# Nanobody design against an Actinomycetes carrier domain-containing protein

The target was a carrier domain-containing protein from Actinomycetes.

Target sequence: MASAPWNETFETALRRGLPGLPAGEALPADVPLDAYGLDSLALIGVVGALETAFGVGLTGRVTVPVRTLTARLLWRAVETARRADGDDGRAGGAGTPGPSPWALA

Starting nanobody, numbered sequentially rather than by an antibody scheme: EVQLVESGGGLVQPGGSLTLSCAASGSSFSILATAWYRQAPGKKRELVAGIDDGGRTKYMDSVKGRFTISRDNAKNSVYLQMNSLRAEDTAVYYCAALVVRSGLVSVYWGQGTLVTVSS

Predicted complex (target, then binder):
């Protein structure tokens, strides 16, 4: 746990899509995630959770070959999206609007 | 590139019905799964229903028996039939798709369509 290449926020979001990974076991960085039960519907959910948790847009950033997606590659996509916000120097997160609730006035 | 366009949202009374549509367009792509999510003000985005390329479906518990997801492969479209609508179904509804192009996987999101259930 202390030496994972990612943070706890990432791990919490990703584990929700991995029913085959027991809660007490470390998430390996380089094992294809379909070994832990990640399927196509779960992957949509994982990407959505990461976008919300980190305030980033991941469309077009998770473009690895099918069945080769690992935790390291997914974390890299998150990191790249976060750095795009910082590298551009723009106010407001690049690729991610904050929550925009349809508020009733 | 691939674009997803939602339609069918609107204002409806409790007990009413709406059909949401999600149309995918672009060139040289295939879809592995499509899902509907919703987000109400002040709440987290939540999965409502999903369908994969084998036709397996998944529903959140609170919508089972009221909502039906279906797919029309000829039109690259996915539909969410929403019946017996309740105030708690009020949200912006988003479609999302897991898309393969040239052997690579991407997730695409639509811009959302507002559903308001109110008297």
């Amino acid at each position: 746990m202390a030496s994972a290449p990612w943070n706890e926020t990432f791990e919490t979001a990703l584990r929700r899509g991995l029913p085959g990974l027991p809660a007490g076991e470390a998430l390996p960085a380089d094992v294809p995630l379909d070994a832990y039960g990640l399927d196509s519907l779960a992957l949509i959910g994982v990407v959505g959770a990461l976008e919300t948790a980190f305030g980033v847009g991941l469309t077009g950033r998770v473009t690895v070959p099918v069945r080769t997606l690992t935790a390291r590659l997914l974390w890299r996509a998150v990191e790249t999206a976060r750095r795009a916000d910082g590298d551009d120097g723009r106010a407001g997160g690049a690729g991610t609007p904050g929550p925009s609730p349809w508020a009733l006035a | 590139e691939v674009q997803l366009v939602e339609s069918g949202g609107g204002l409806v009374q409790p007990g009413g019905s709406l059909t949401l549509s999600c149309a995918a367009s672009g060139s040289s792509f295939s879809i592995l799964a499509t899902a509907w999510y919703r987000q109400a003000p002040g709440k987290k985005r939540e999965l409502v229903a999903g369908i994969d390329d084998g036709g397996r479906t998944k529903y959140m518990d609170s919508v089972k028996g009221r909502f039906t997801i279906s797919r029309d492969n000829a039109k690259n479209s996915v539909y969410l039939q929403m019946n017996s609508l309740r105030a708690e179904d009020t949200a912006v509804y988003y479609c999302a798709a897991l898309v393969v192009r040239s052997g690579l996987v991407s997730v695409y999101w639509g811009q959302g369509t507002l559903v308001t259930v109110s008297s």

All structures and binding outcomes here were predicted by computation, and none was measured in an assay.

## CDR1 and the far side of CDR3

The first candidate made the mutations A33G and S106N in the starting nanobody, which served as the template (the best design so far). Binder Ala33 lay against target Ser40 and Leu41, while binder Ser106 grazed target Gly60, Val62 and Thr63. The candidate was expected to bind about as well, so neither mutation was kept. Asn106 hydrogen-bonded to target Thr63, and the backbone of binder Leu32 to target Ser40. Such gains may have offset the packing lost with the alanine's methyl group.

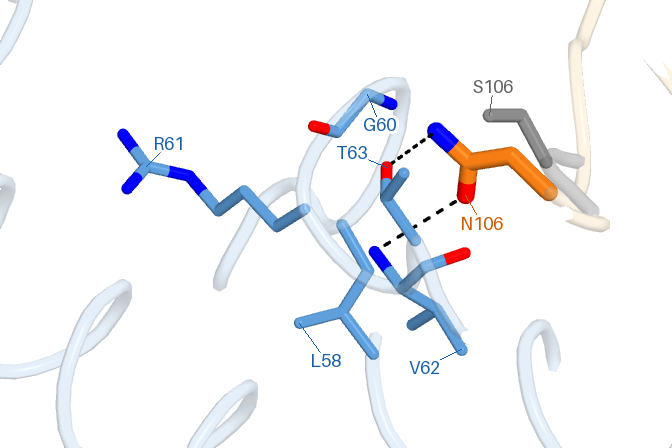
S106N near target Gly60, Val62 and Thr63, with the old side chain gray, the new one orange and target residues blue. Throughout, dashed lines are the polar contacts of just the one model drawn; the text goes by what most predictions agree on, which may be fewer bonds.

L104I and Y108I changed two CDR3 residues: Leu104, which covered target Thr63, Val64 and Pro65, and Tyr108, which leaned on target Thr59. Predicted binding was essentially unchanged, and the template stayed. Ile104 met target Gly60 instead, and Ile108 found no lasting partner, suggesting that neither original side chain was indispensable.

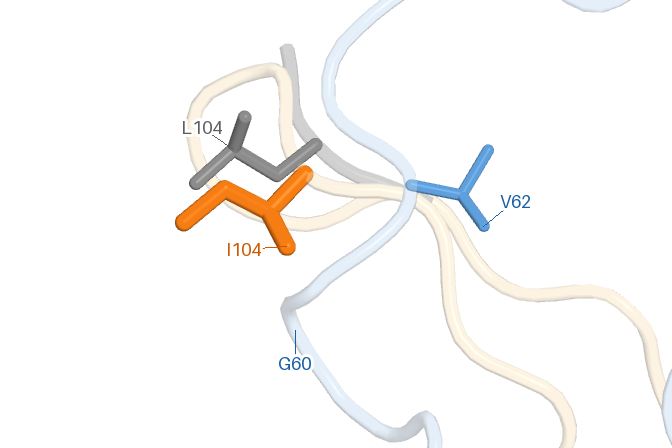
L104I beside target Gly60 and Val62, with the old binder laid onto the new pose.

The next candidate combined D52Y in CDR2 with A96F and L104N in CDR3. Asp52 had skimmed target Leu41, Ala96 had skimmed target Ile44, and Leu104 had lain along target Thr63 to Pro65. This was expected to be a much weaker binder. Yet Tyr52 packed against target Leu41, Phe96 against target Ile44 and Val47, and Asn104 against target Thr63 and Val64. Binder Ala33 lost target Leu41, so the rings may have disturbed the fit, but the contacts did not clearly explain the drop.

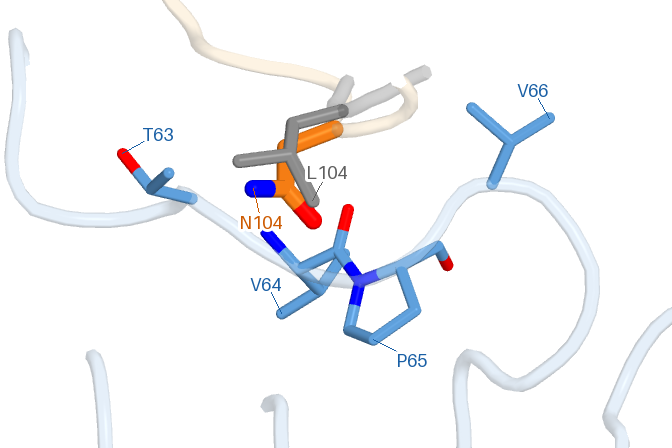
L104N alongside target Thr63, Val64, Pro65 and Val66.

In CDR1, L32T and T34R replaced Leu32, in light contact with target Ser40, and Thr34, in light contact with target Leu41 and Ile44. The result was expected to be a comparable binder and was not adopted. Both new side chains stayed marginal to the interface, which probably let these positions accept polar groups.

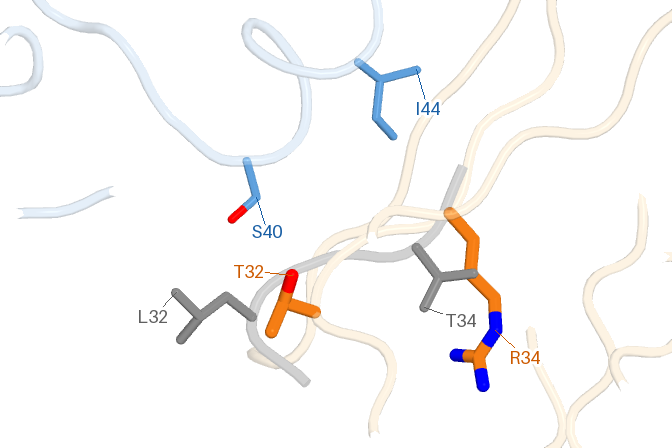
T34R and L32T with target Ser40 and Ile44.

## The surface facing the target's Ser40 to Ile44 helix

L98A, V105A and S106N all fell in CDR3. Leu98 rested on target Ser40, Leu43 and Ile44; Val105 touched target Val66 and shared a backbone hydrogen bond with target Val64; Ser106 brushed the same loop. Expected binding held level, leaving the template in place. Ala98 retained only target Ile44, Ala105 preserved both of valine's interactions, and Asn106 made only glancing contact. Binder Val107 reached target Leu43, perhaps covering for the missing leucine.

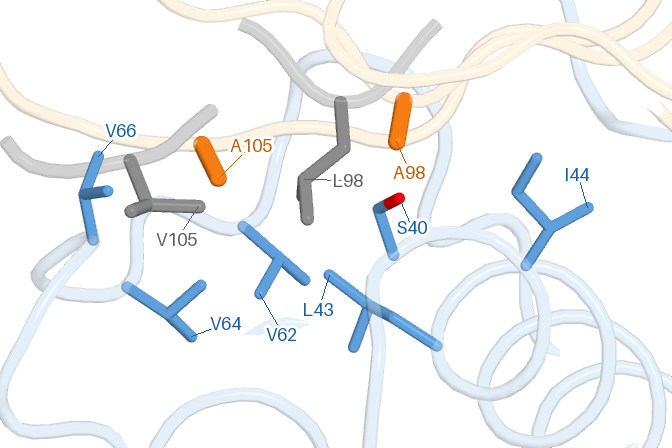
V105A and L98A with target Ser40, Leu43, Ile44, Val64 and Val66.

L32I, A33V and L98W altered binder residues gathered around target Ser40, with Ala33 also touching target Leu41 and Leu98 touching target Leu43 and Ile44. A far weaker binder was expected. The nanobody could not be placed reliably on the target, possibly because valine and tryptophan needed more room than the helix left.

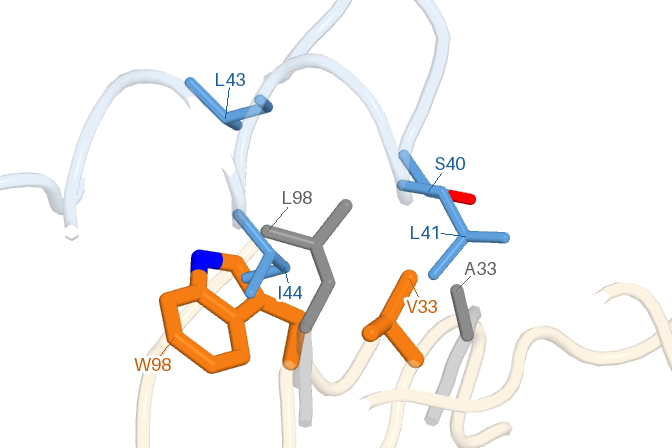
L98W and A33V with target Ser40, Leu41, Leu43 and Ile44.

Another candidate carried G50F, L98F and V100I. In the template, CDR2's Gly50 just reached target Leu41, Leu98 sat on the helix, and Val100 contacted target Val66. It was expected to be a much weaker binder, and no dependable complex emerged. Either new ring could have crowded the helix, although no mutation was tested alone.

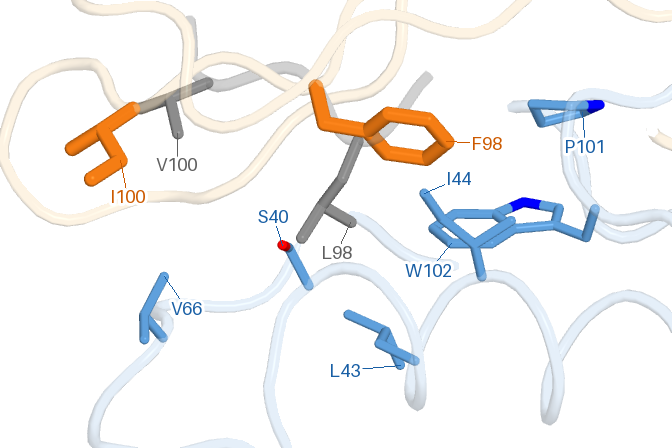
L98F and V100I with target Ser40, Leu43, Ile44 and Val66.

G50L and L98I revisited the binder glycine near target Leu41 and the leucine on target Ser40, Leu43 and Ile44. Predicted binding fell sharply, with no trustworthy arrangement to inspect. Isoleucine is no larger than leucine, so its branching near the backbone, or the added bulk at position 50, may have been responsible.

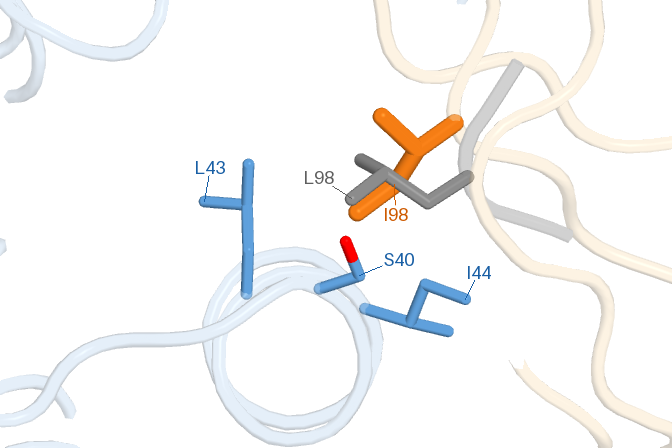
L98I with target Ser40, Leu43 and Ile44.

A35L and S106I enlarged CDR1's Ala35, which grazed target Leu41 and Ile44, and CDR3's Ser106, which grazed target Gly60, Val62 and Thr63. The pair was expected to make a far weaker binder, and its position on the target was unresolved. Light contact need not mean spare room: Ala35 may have occupied a space too tight for leucine.

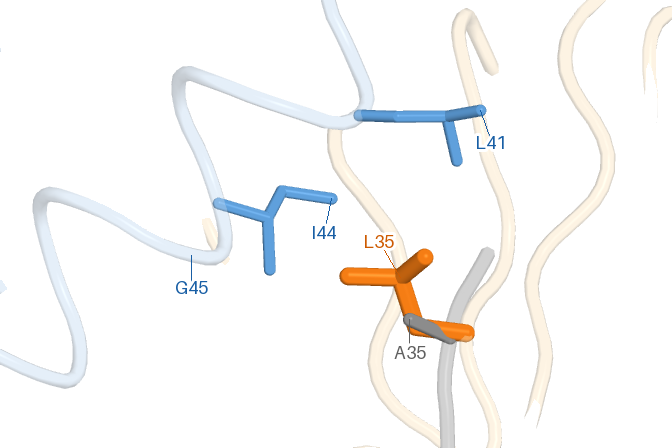
A35L with target Leu41, Ile44 and Gly45.

A35V was paired with L98Y, changing two binder residues that shared target Ile44 as a neighbor. This candidate was expected to be a much weaker binder. No credible complex was modelled, so crowding against the helix remained an inference, with either mutation a possible cause.

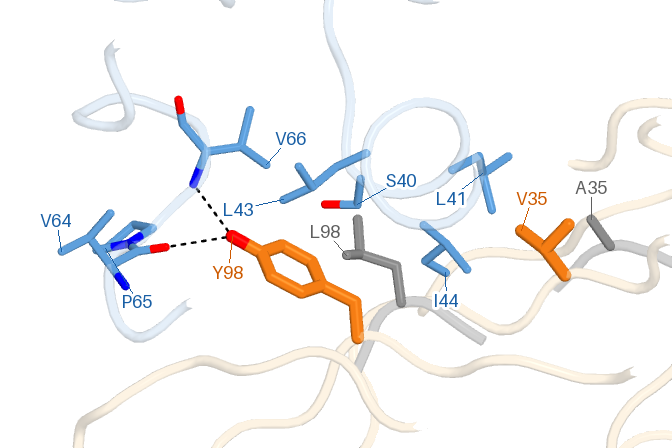
L98Y and A35V with target Ser40, Leu41, Leu43, Ile44 and Val64 to Val66.

L98F and Y108Q replaced the binder's helix-facing leucine and the tyrosine on target Thr59. The expectation was a far weaker binder, without a settled binding geometry. Because position 108 had earlier tolerated losing its ring, Phe98 was the likelier cause, though glutamine was not ruled out.

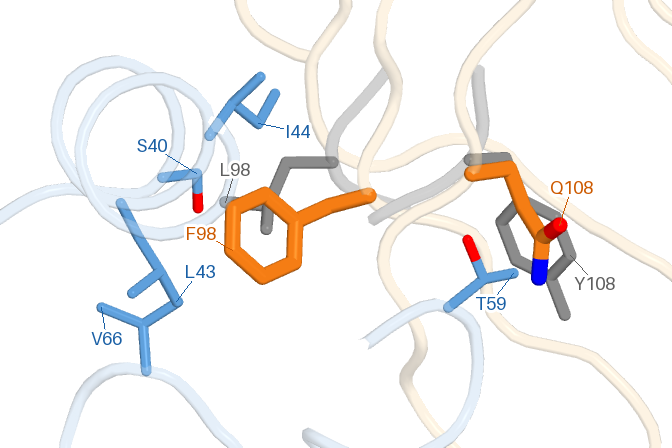
L98F and Y108Q with target Ser40, Leu43, Ile44 and Thr59.

A33G and L98A trimmed Ala33, which touched target Ser40 and Leu41, and Leu98, which touched target Ser40, Leu43 and Ile44. This candidate was expected to be a stronger binder and became the template. Gly33 only brushed the helix, and Ala98 kept target Ile44. The backbone of binder Leu32 hydrogen-bonded to target Ser40, while binder Arg45 and Val105 gained packing with target Gly48 and Leu43, respectively. Binder Tyr37 lost its hydrogen bond to target Gly45, and binder Tyr108 left target Thr59. Smaller residues may have let the helix settle closer. Each mutation had appeared in a neutral candidate, so the benefit may have required both.

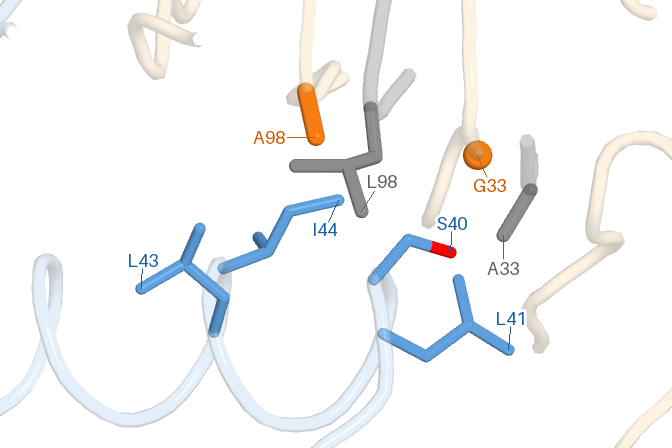
L98A and A33G with target Ser40, Leu41, Leu43 and Ile44.

## CDR3 along the target's Thr59 to Val66 loop

On the new template came L32I, L104Y and Y108F. Leu32 bonded through its backbone to target Ser40, Leu104 lay on target Thr63 and Pro65, and Tyr108 now rested on target Gly60. Neither a stronger nor a weaker binder was expected, and the mutations were dropped. The contacts survived, with Ile32 adding packing on target Ser40 and Tyr104 on target Val64. Binder Arg45 also formed a salt bridge with target Glu51. The replacements apparently did much the same work as the originals.

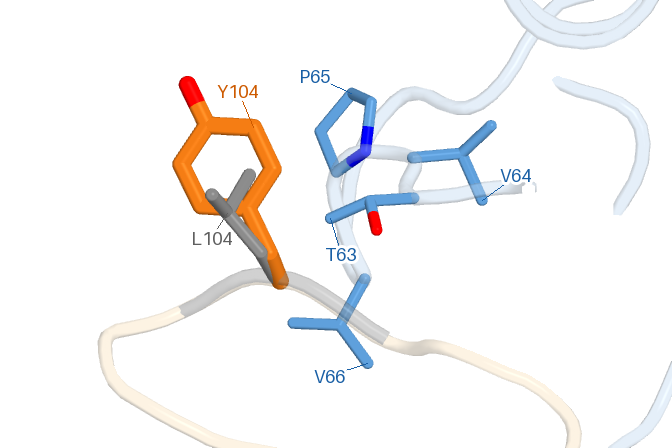
L104Y alongside target Thr63, Val64, Pro65 and Val66.

V105P and S106N changed adjacent CDR3 residues. Val105 contacted target Leu43, Val64 and Val66 and paired its backbone with that of Val64, while Ser106 hydrogen-bonded to target Thr63. A stronger binder was expected, and both mutations entered the template. Pro105 nestled against target Val62, Pro65 and Val66, while Asn106 touched target Thr59 and hydrogen-bonded to the backbone of target Gly60. The backbone bonds from binder positions 103, 105 and 107 disappeared. Proline cannot donate such a bond, but its rigid ring may have held CDR3 in a shape that fitted the loop. Its contribution could not be separated from asparagine's.

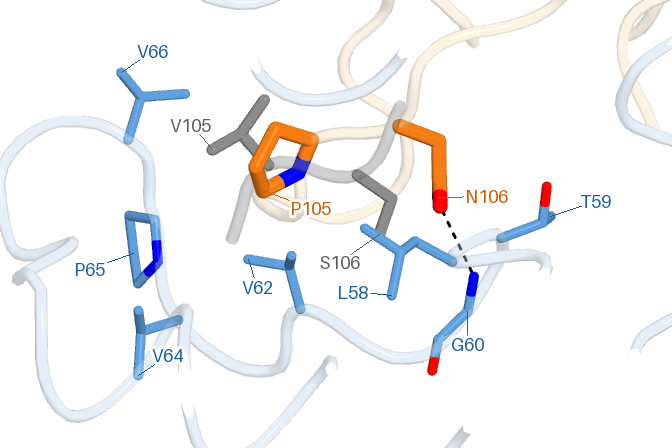
V105P and S106N with target Thr59, Gly60, Val62, Pro65 and Val66.

## The outer loops and the borders of the helix site

G54E in CDR2, with R101Q and S102R in CDR3, changed residues that had no persistent target contact. The candidate was expected to be a stronger binder and took over as the template. None of the new side chains engaged the target steadily either, so contacts did not explain the gain. An effect on loop shape or charge distribution was possible.

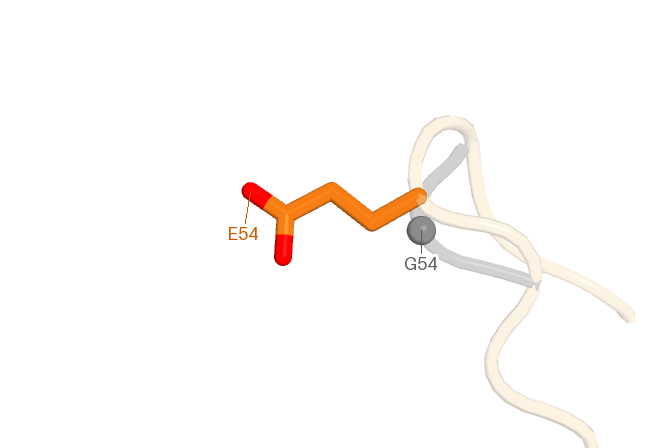
G54E, with no target residue close enough to be drawn.

G33D and G103S gave side chains to two binder glycines, the first skimming target Ser40, Leu41 and Ile44 and the second target Pro65. This was expected to be a much weaker binder, and it had no reliable placement. Aspartate may have forced bulk and charge against a largely hydrophobic helix face, or serine may have strained the CDR3 turn.

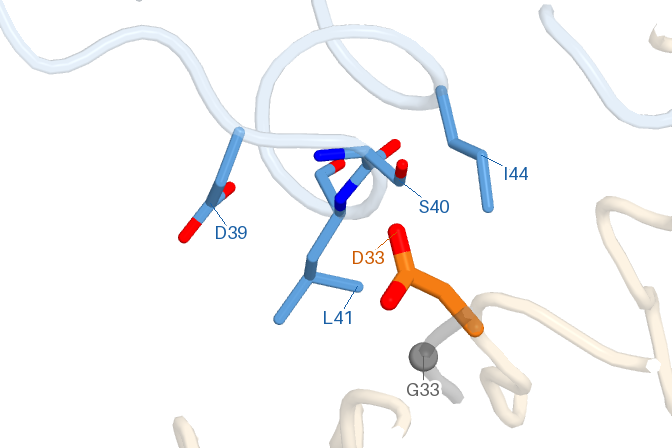
G33D with target Asp39, Ser40, Leu41 and Ile44.

L32V, A96V and Y108R replaced Leu32, backbone-bonded to target Ser40; Ala96, lightly touching target Ile44; and Tyr108, by now back on target Thr59. A far weaker binder was expected, and the complex was too uncertain to interpret. Positions 32 and 108 had accepted other substitutions, which pointed toward crowding by Val96, though arginine's charge could also have mattered.

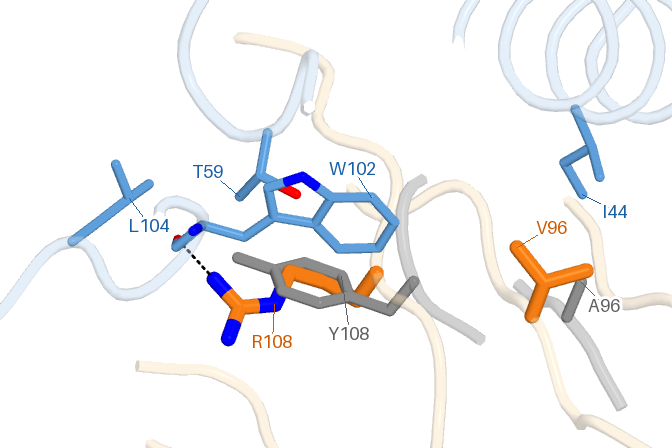
Y108R and A96V with the target's Ile44, Thr59, Trp102 and Leu104.

G50V and P105Y enlarged Gly50, at the edge of target Leu41, and Pro105, seated on target Val62, Pro65 and Val66. The candidate was expected to be a much weaker binder than the template. It docked differently, with Val50 on target Leu41 and Tyr105 on target Ile44, Val47 and Val62, plus backbone bonds from Tyr105 to target Gly60 and Val62. The extra bulk probably displaced the nanobody into a less favorable arrangement.

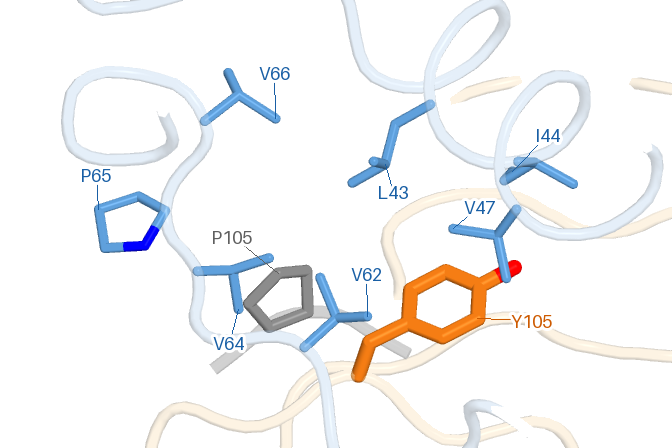
P105Y with target Ile44, Val47, Val62, Pro65 and Val66.

## The interface as a whole

The best design carried A33G, G54E, L98A, R101Q, S102R, V105P and S106N. It was expected to be a far stronger binder than the starting nanobody, and its interface was modelled with confidence.

Final sequence: EVQLVESGGGLVQPGGSLTLSCAASGSSFSILGTAWYRQAPGKKRELVAGIDDEGRTKYMDSVKGRFTISRDNAKNSVYLQMNSLRAEDTAVYYCAAAVVQRGLPNVYWGQGTLVTVSS

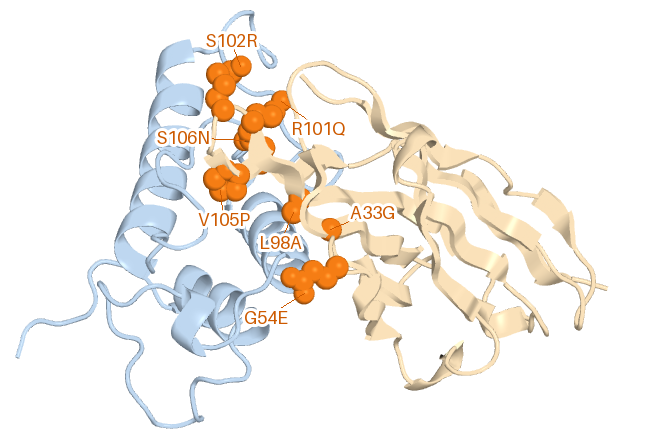
The final complex, with the target pale blue, the binder pale orange and side chains that differ from the start as orange spheres.

The predictions favored hydrophobic cover for target Ile44, supplied by binder Tyr37, Ala98, Val107 and Trp109, with Val107 also reaching target Leu43 and Val47. Binder framework residues Arg45, Tyr94 and Trp109 packed against target Trp102, and Arg45 hydrogen-bonded to target Gly48 and Thr52. Binder Lys44 lay near the like charge of target Arg16. None of these framework positions was varied.

Along the target loop, the predictions favored a rigid proline at binder position 105 together with a hydrogen-bonding asparagine at 106. Binder positions 32, 104 and 108 made contacts but tolerated some substitution, while Glu54, Gln101 and Arg102 helped as a group for unclear reasons.

Against the helix, they favored small binder residues: Gly33 together with Ala98, and Ala35, Gly50 and Ala96 left unchanged. Every candidate that enlarged position 33, 35, 50 or 96, or put an aromatic residue or isoleucine at 98, was expected to be a much weaker binder. Those mutations always came with others, but their consistency made added bulk on this face the clearest thing to avoid.